# Nanobody replacements against a DUF1993 protein

The target is a DUF1993 domain-containing protein from Alphaproteobacteria, possibly just one domain of it. Every structure and every change in binding described here comes from computation, with nothing measured at the bench.

Target: MTFTNMLGTLDHLVSKAIDARMTDDVLVEKLTDDMFPLELQFRVALNQVLLALNQVGGKSVPLEETPYRSLAEIRQRISVVRAHVDHAEPIEWADAEATVDLKLPNGVRFLMSSEEDIRDWIMPNFYFHVTMAYALLRNAGLAIGKMDFIPHMDRHKVPPAK

Starting nanobody (VHH): QVKLEESGGGLVQAGGSLRLSCAASGSTISDYLVGWFRQAPGKEREFVADIYPSDGITYYADSVKGRFTIYRDNYKNTVYLQMNSLKPEDTAVYYCNARYVLFDIGYWGQGTQVTVSS

Numbering runs sequentially along each chain, without an antibody scheme.

In the starting model, CDR3 lies across the target's helices and a neighboring strand. Binder Phe103 sits among target Leu51, Leu102, Leu104 and Trp121, and the backbone of binder Leu102 hydrogen-bonds to target Gln48. The target loop from Lys30 to Pro37 meets all three CDRs and framework Phe37 and Phe47. Binder Val2, Tyr100 and Tyr107 cover a second target loop at Pro105 and Asn106.

Each mutant is built on the working design, the best so far, and compared with it. Replacements always refer to the binder.

## 1. D55Q

Asp55 in CDR2 rests against target Pro67. Provided D55Q is present, the binder's hold is predicted to loosen. Gln55 meets target Thr66 instead, binder Ile57 takes over Pro67, and binder Tyr52 leaves target Pro37. The longer side chain may displace CDR2, and Asp55 stays.

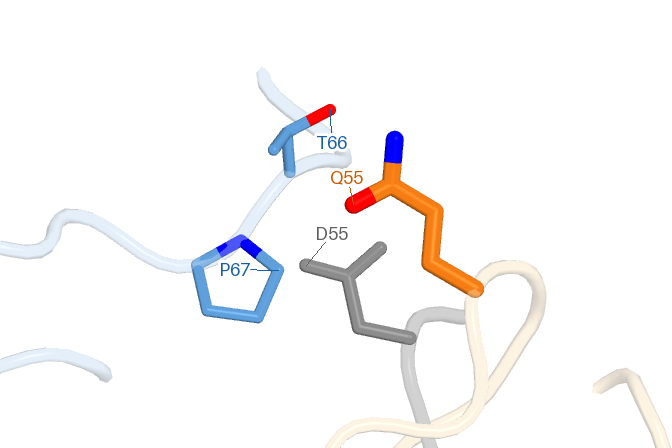
D55Q near target Thr66 and Pro67, with the old side chain gray, the new one orange and target residues blue. In every panel, a dashed line is a polar contact in that particular model; the text follows the consensus of the predictions, so the two can differ.

## 2. D50G

Asp50 in CDR2 forms a salt bridge with target Lys30. Looking at D50G, the computed binding verdict is strongly unfavorable. The mutant has no reliable placement on the target. Glycine removes the lysine's charge partner and may also loosen the base of CDR2, so Asp50 is kept.

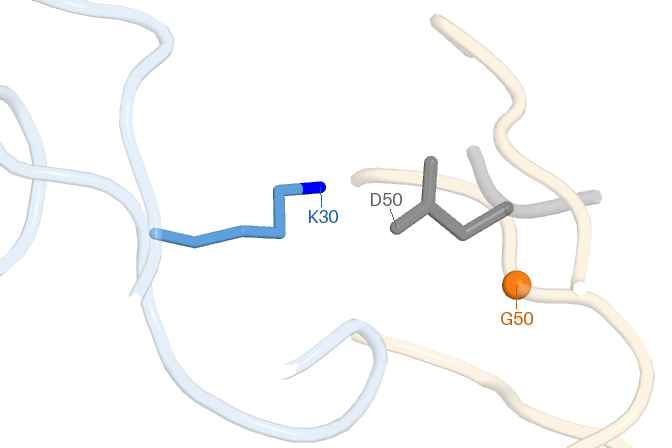
D50G beside target Lys30.

## 3. D104L

Asp104 in CDR3 lies against target Phe36 and helical His129. The thing to know about D104L is that it greatly weakens the modelled interaction. No dependable complex emerges. Leucine might seem suited to aromatic neighbors, but the site apparently needs something it lacks, perhaps a charge near the histidine. Asp104 remains.

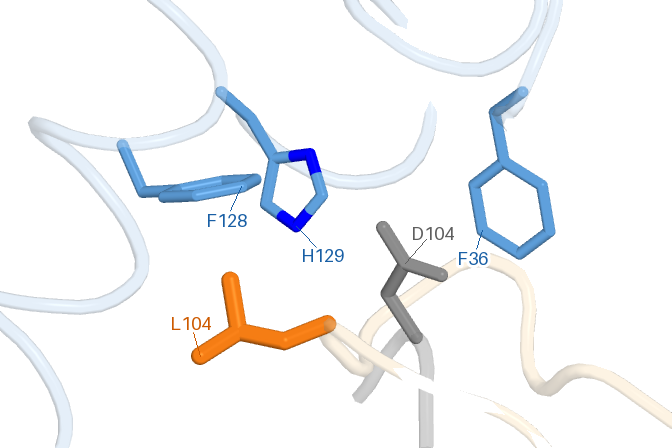
D104L laid onto the earlier design's pose, with target Phe36, Phe128 and His129.

## 4. Y52G

Tyr52 in CDR2 leans on target Pro37. The Y52G mutant is expected to associate less readily than the working design. Gly52 has no lasting contact. Binder Ile57 and Tyr59 reach target Val28 and Lys30, while contacts with target Asp33 and Leu63 slip away. Losing the ring probably leaves a gap that shifts the binder, and the replacement is dropped.

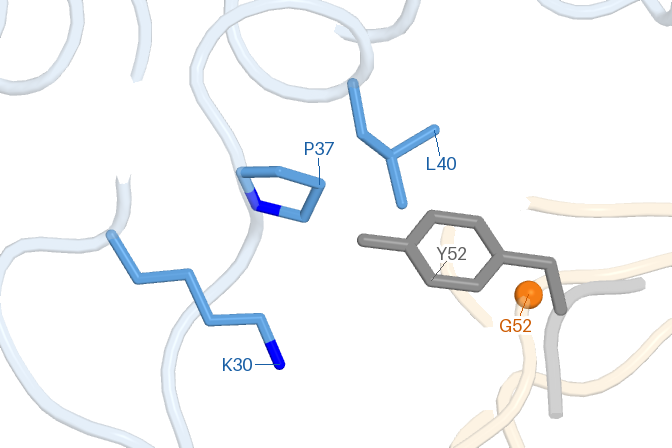
Y52G with target Lys30, Pro37 and Leu40.

## 5. Y32M/Y52E/Y107W

Tyr32 in CDR1 grazes target Pro105, Tyr52 meets target Pro37, and Tyr107 in CDR3 lies along target Asn106, hydrogen-bonding to its backbone. With these replacements, the complex is predicted to form less readily.

Met32 finds no regular partner, and Trp107 keeps the contact but loses the hydrogen bond. Glu52 gains a salt bridge with target Arg43 but sits near the like charge of target Glu39. The binder's salt bridge to Lys30 and hydrogen bond to Gln48 also vanish. These losses plausibly outweigh the new ion pair, though no single replacement can be blamed. None is kept.

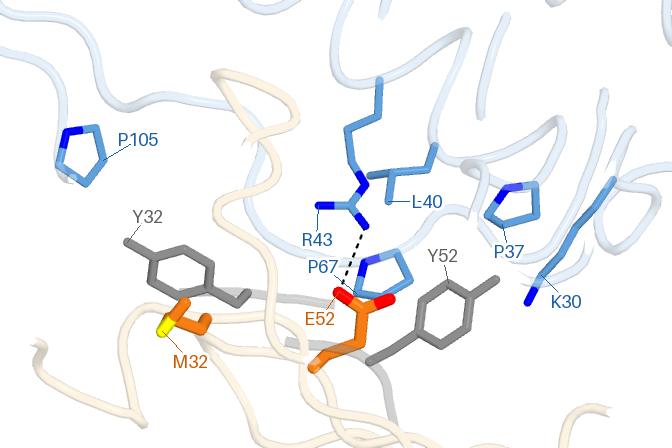
Y52E and Y32M with target Pro37, Arg43, Pro67 and Pro105.

## 6. D104N

This replacement returns to Asp104, next to target Phe36 and His129. With asparagine there, the predicted hold loosens sharply, and the binder's position becomes uncertain. Asparagine is nearly the same shape as aspartate but neutral. Together with the leucine result, this suggests that the carboxylate itself matters, so Asp104 stays.

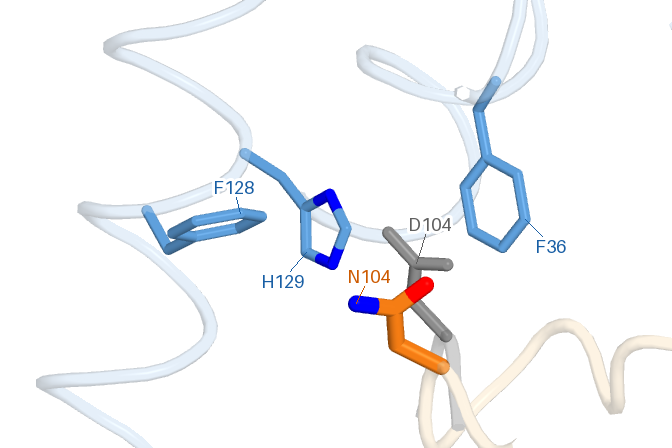
D104N with target Phe36, Phe128 and His129.

## 7. G26P/G56D

Gly26 in CDR1 only brushes target Pro105, and Gly56 in CDR2 has no consistent contact. For this pair, the computed verdict is favorable, and it becomes the working design.

Neither new residue touches the target steadily. However, binder Ser27 now hydrogen-bonds to the backbone of target Pro105, Ile57 reaches target Pro67, and Phe103 adds target Gln48. The benefit may come through loop shape, but this mutant cannot separate the two replacements.

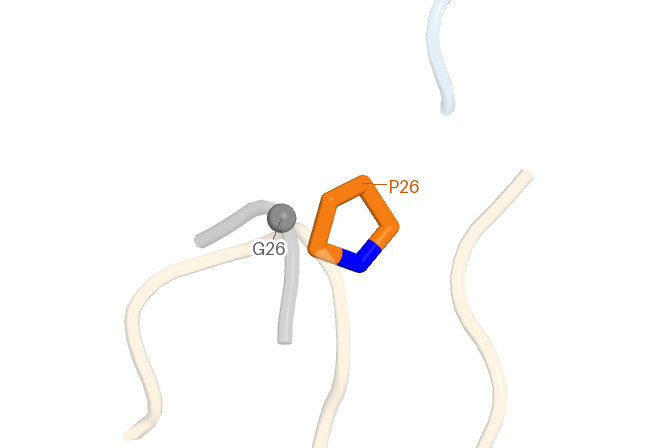
G26P, with no target residue close enough to be drawn.

## 8. L33W/F103L/D104V

Leu33 in CDR1 touches target Phe36, Phe103 occupies the patch around target Leu51 and Trp121, and Asp104 adjoins target Phe36 and His129. This combination greatly weakens the predicted interaction, leaving no trustworthy binding geometry. Losing the Asp104 carboxylate could be enough, judging by earlier mutants, although the other replacements may contribute. All three are discarded.

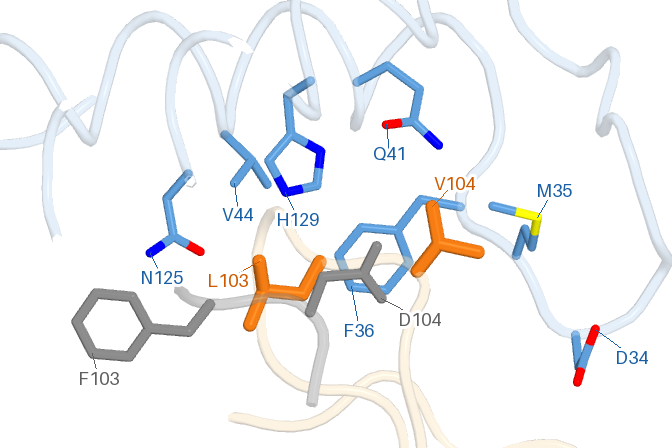
F103L and D104V laid onto the earlier design's pose, with target Phe36, Val44, Asn125 and His129.

## 9. Y52N

In the working design, Tyr52 hydrogen-bonds to target Glu39 and lies against target Leu40 and Pro67. The Y52N mutant is modelled as associating less readily. Asn52 only skims target Glu39, Arg43 and Pro67, and binder Tyr32 loses target Pro105. A short amide probably cannot match tyrosine's reach or its nonpolar face. Tyr52 is retained.

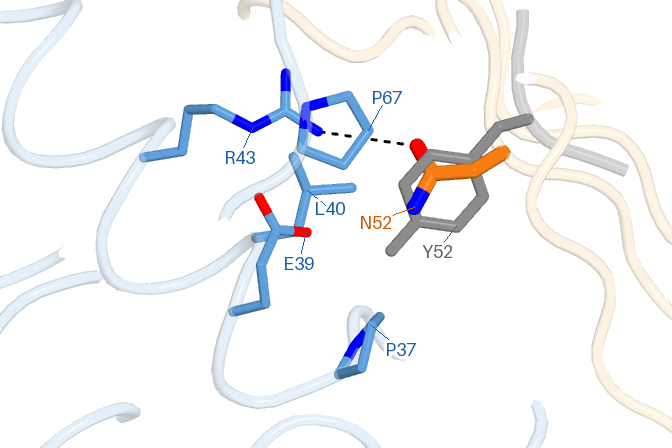
Y52N with target Glu39, Leu40, Arg43 and Pro67.

## 10. D55G

Asp55 still rests against target Pro67. Upon D55G, the complex is expected to form more readily, and the replacement joins the working design.

Gly55 makes no sustained contact. Binder Arg99 gains target Met35 and binder Leu102 gains target Asn47, while Val2 loses target Asn106. Since glutamine did worse here, this turn may prefer minimal bulk and a flexible backbone. Removing a negative charge beside binder Asp56 could also help.

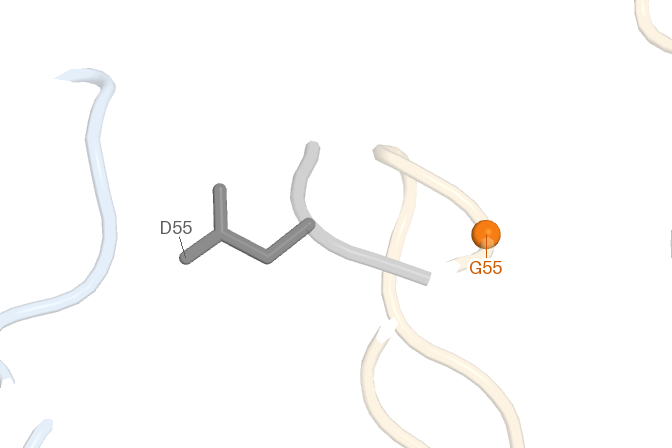
D55G, with the old binder laid onto the new pose and no target residue close enough to be drawn.

## 11. L33K/G55D/R99Q

Leu33 touches target Phe36, and Gly55 has no regular partner. Arg99 in CDR3 runs along target Asp34, Met35 and Phe36, hydrogen-bonding to the Asp34 backbone. Provided all three replacements are present, the predicted hold loosens drastically.

The mutant cannot be placed with confidence. Asp55 allowed a defined complex earlier, so suspicion falls mainly on the lysine and glutamine, which put polar ends near the Phe36 ring. The working design is unchanged.

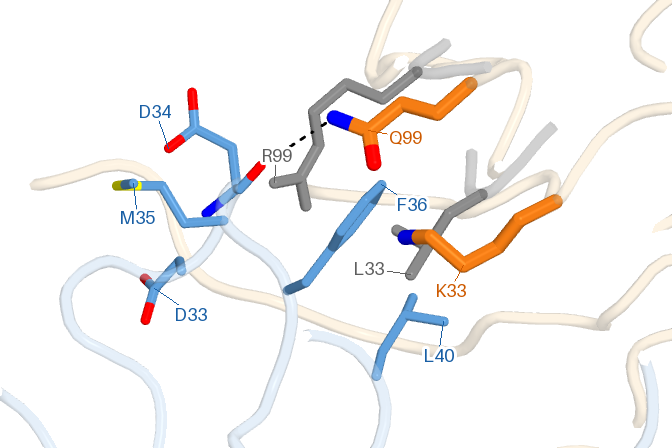
R99Q and L33K with target Asp34, Met35, Phe36 and Leu40.

## 12. Y52R

Tyr52 now sits between target Pro37 and Pro67, still hydrogen-bonded to target Glu39. Looking at Y52R, the computed verdict is heavily unfavorable, with no credible docking arrangement. Arginine could in principle pair with Glu39, but it lacks the aromatic ring and brings positive charge toward target Arg43 and Lys30. Tyr52 stays.

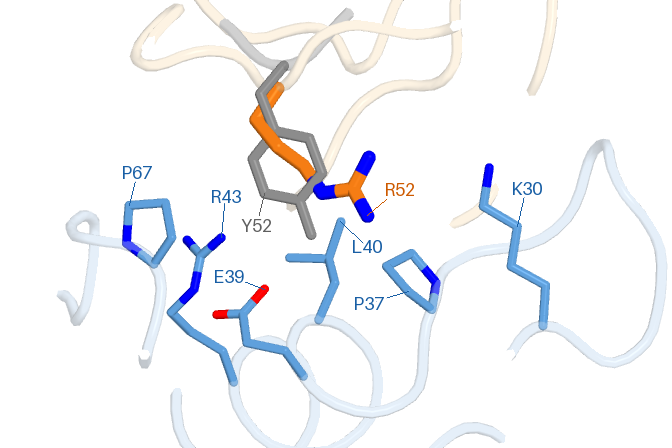
Y52R with target Lys30, Pro37, Glu39, Arg43 and Pro67.

## 13. P26G

Pro26 has no persistent target contact, and this replacement restores the original glycine. P26G leaves the predicted interaction about where it was. Gly26 brushes target Pro105, and binder Leu102 loses target Asn47. Proline seems dispensable here, which points to G56D as the likelier source of the gain in mutant 7, though the background has since changed. The working design keeps Pro26.

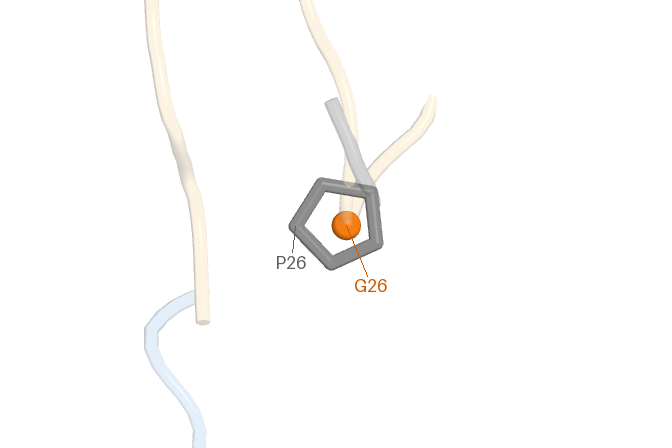
P26G, with no target residue near enough to be drawn.

## 14. L33W/F103L/Y107F

Leu33 meets target Phe36, and Tyr107 meets target Asn106. Phe103 spans target Gln48, Leu51, Leu102, Leu104 and Trp121. The triple mutant is predicted to associate less readily and is set aside.

Trp33 keeps Phe36 and Phe107 adds target Pro105, but Leu103 retains only Trp121, and binder Arg99 loses its packing with target Asp34 and Met35. An underfilled hydrophobic patch is a plausible cause, though F103L is not isolated. Unlike mutant 8, this one keeps Asp104 and has a defined pose, further implicating D104V there.

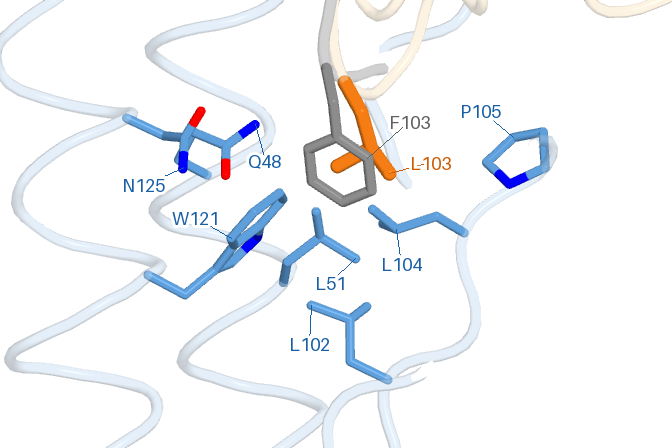
F103L with target Gln48, Leu51, Leu102, Leu104 and Trp121.

## 15. I57V/D104H/I105S

Ile57 in CDR2 touches target Pro67, Asp104 adjoins target Phe36 and His129, and Ile105 in CDR3 lightly contacts target Leu104 and Trp121. Upon these replacements, the modelled complex forms far less readily, and its geometry is unresolved. Another loss of the carboxylate is the likeliest cause, although trimming both isoleucines may add to it. None is carried forward.

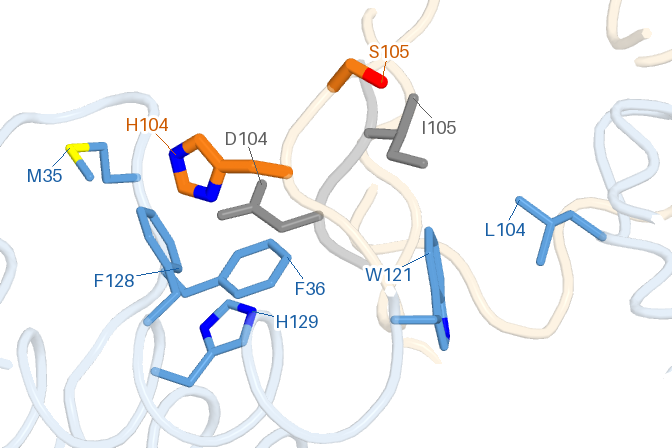
D104H and I105S with target Phe36, Leu104, Trp121 and His129.

## 16. D31K/Y32F/R99I

In CDR1, Asp31 has no stable partner and Tyr32 grazes target Pro105. Arg99 follows target Asp34 through Phe36, with its hydrogen bond to the Asp34 backbone. With all three replaced, the hold is predicted to tighten, and this becomes the working design.

Lys31 forms a salt bridge with target Glu65, and Phe32 settles against Pro105. Ile99 gives up the hydrogen bond but keeps Phe36. Binder Tyr52 and Val101 gain target Leu40, and Tyr107 gains Pro105, while binder Leu102 loses target Asn47. The new charge pair and nonpolar packing may both help, but their shares are unknown.

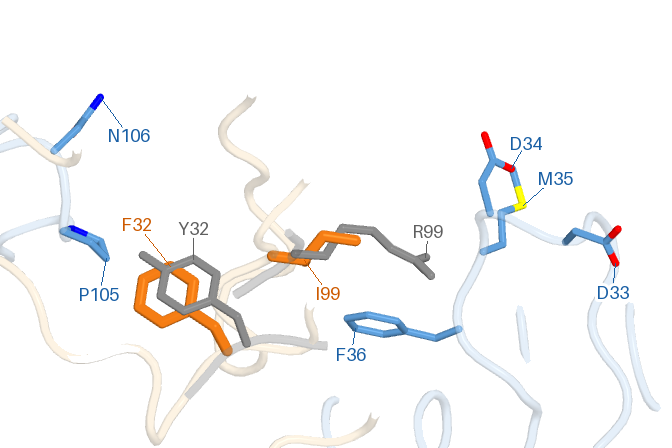
R99I and Y32F with target Asp34, Met35, Phe36 and Pro105.

## The resulting design

The best design overall is mutant 16, which carries G26P/D31K/Y32F/D55G/G56D/R99I. It is predicted to bind far better than the start, with a confidently modelled interface. In this model, binder Asp56 also forms a salt bridge with target Arg69.

Final nanobody: QVKLEESGGGLVQAGGSLRLSCAASPSTISKFLVGWFRQAPGKEREFVADIYPSGDITYYADSVKGRFTIYRDNYKNTVYLQMNSLKPEDTAVYYCNAIYVLFDIGYWGQGTQVTVSS

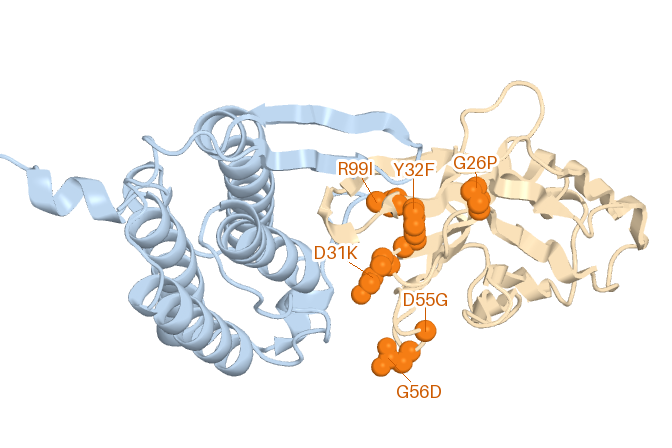
The whole final complex, with the target pale blue, the binder pale orange and side chains that differ from the start as orange spheres.

## What this target wants

The predictions most clearly favor three binder residues: Asp104 beside target Phe36 and His129, Asp50 opposite target Lys30, and Tyr52 reaching target Pro37, Glu39 and Pro67. They also favor glycine at binder position 55, while position 26 accepts glycine or proline.

Evidence from combined replacements is less direct. It supports a large aromatic at binder position 103 for the target's Leu51 and Trp121 patch, nonpolar residues at 33 and 99 against target Phe36, and phenylalanine at 32 against target Pro105. At the rim, it supports Lys31 facing target Glu65 and Asp56 facing target Arg69.

The predictions argue against removing the carboxylate at 50 or 104, even for a look-alike amide at 104. They likewise disfavor lengthening residue 55, or trading the Tyr52 ring for a small or charged residue, even one that offers a new salt bridge.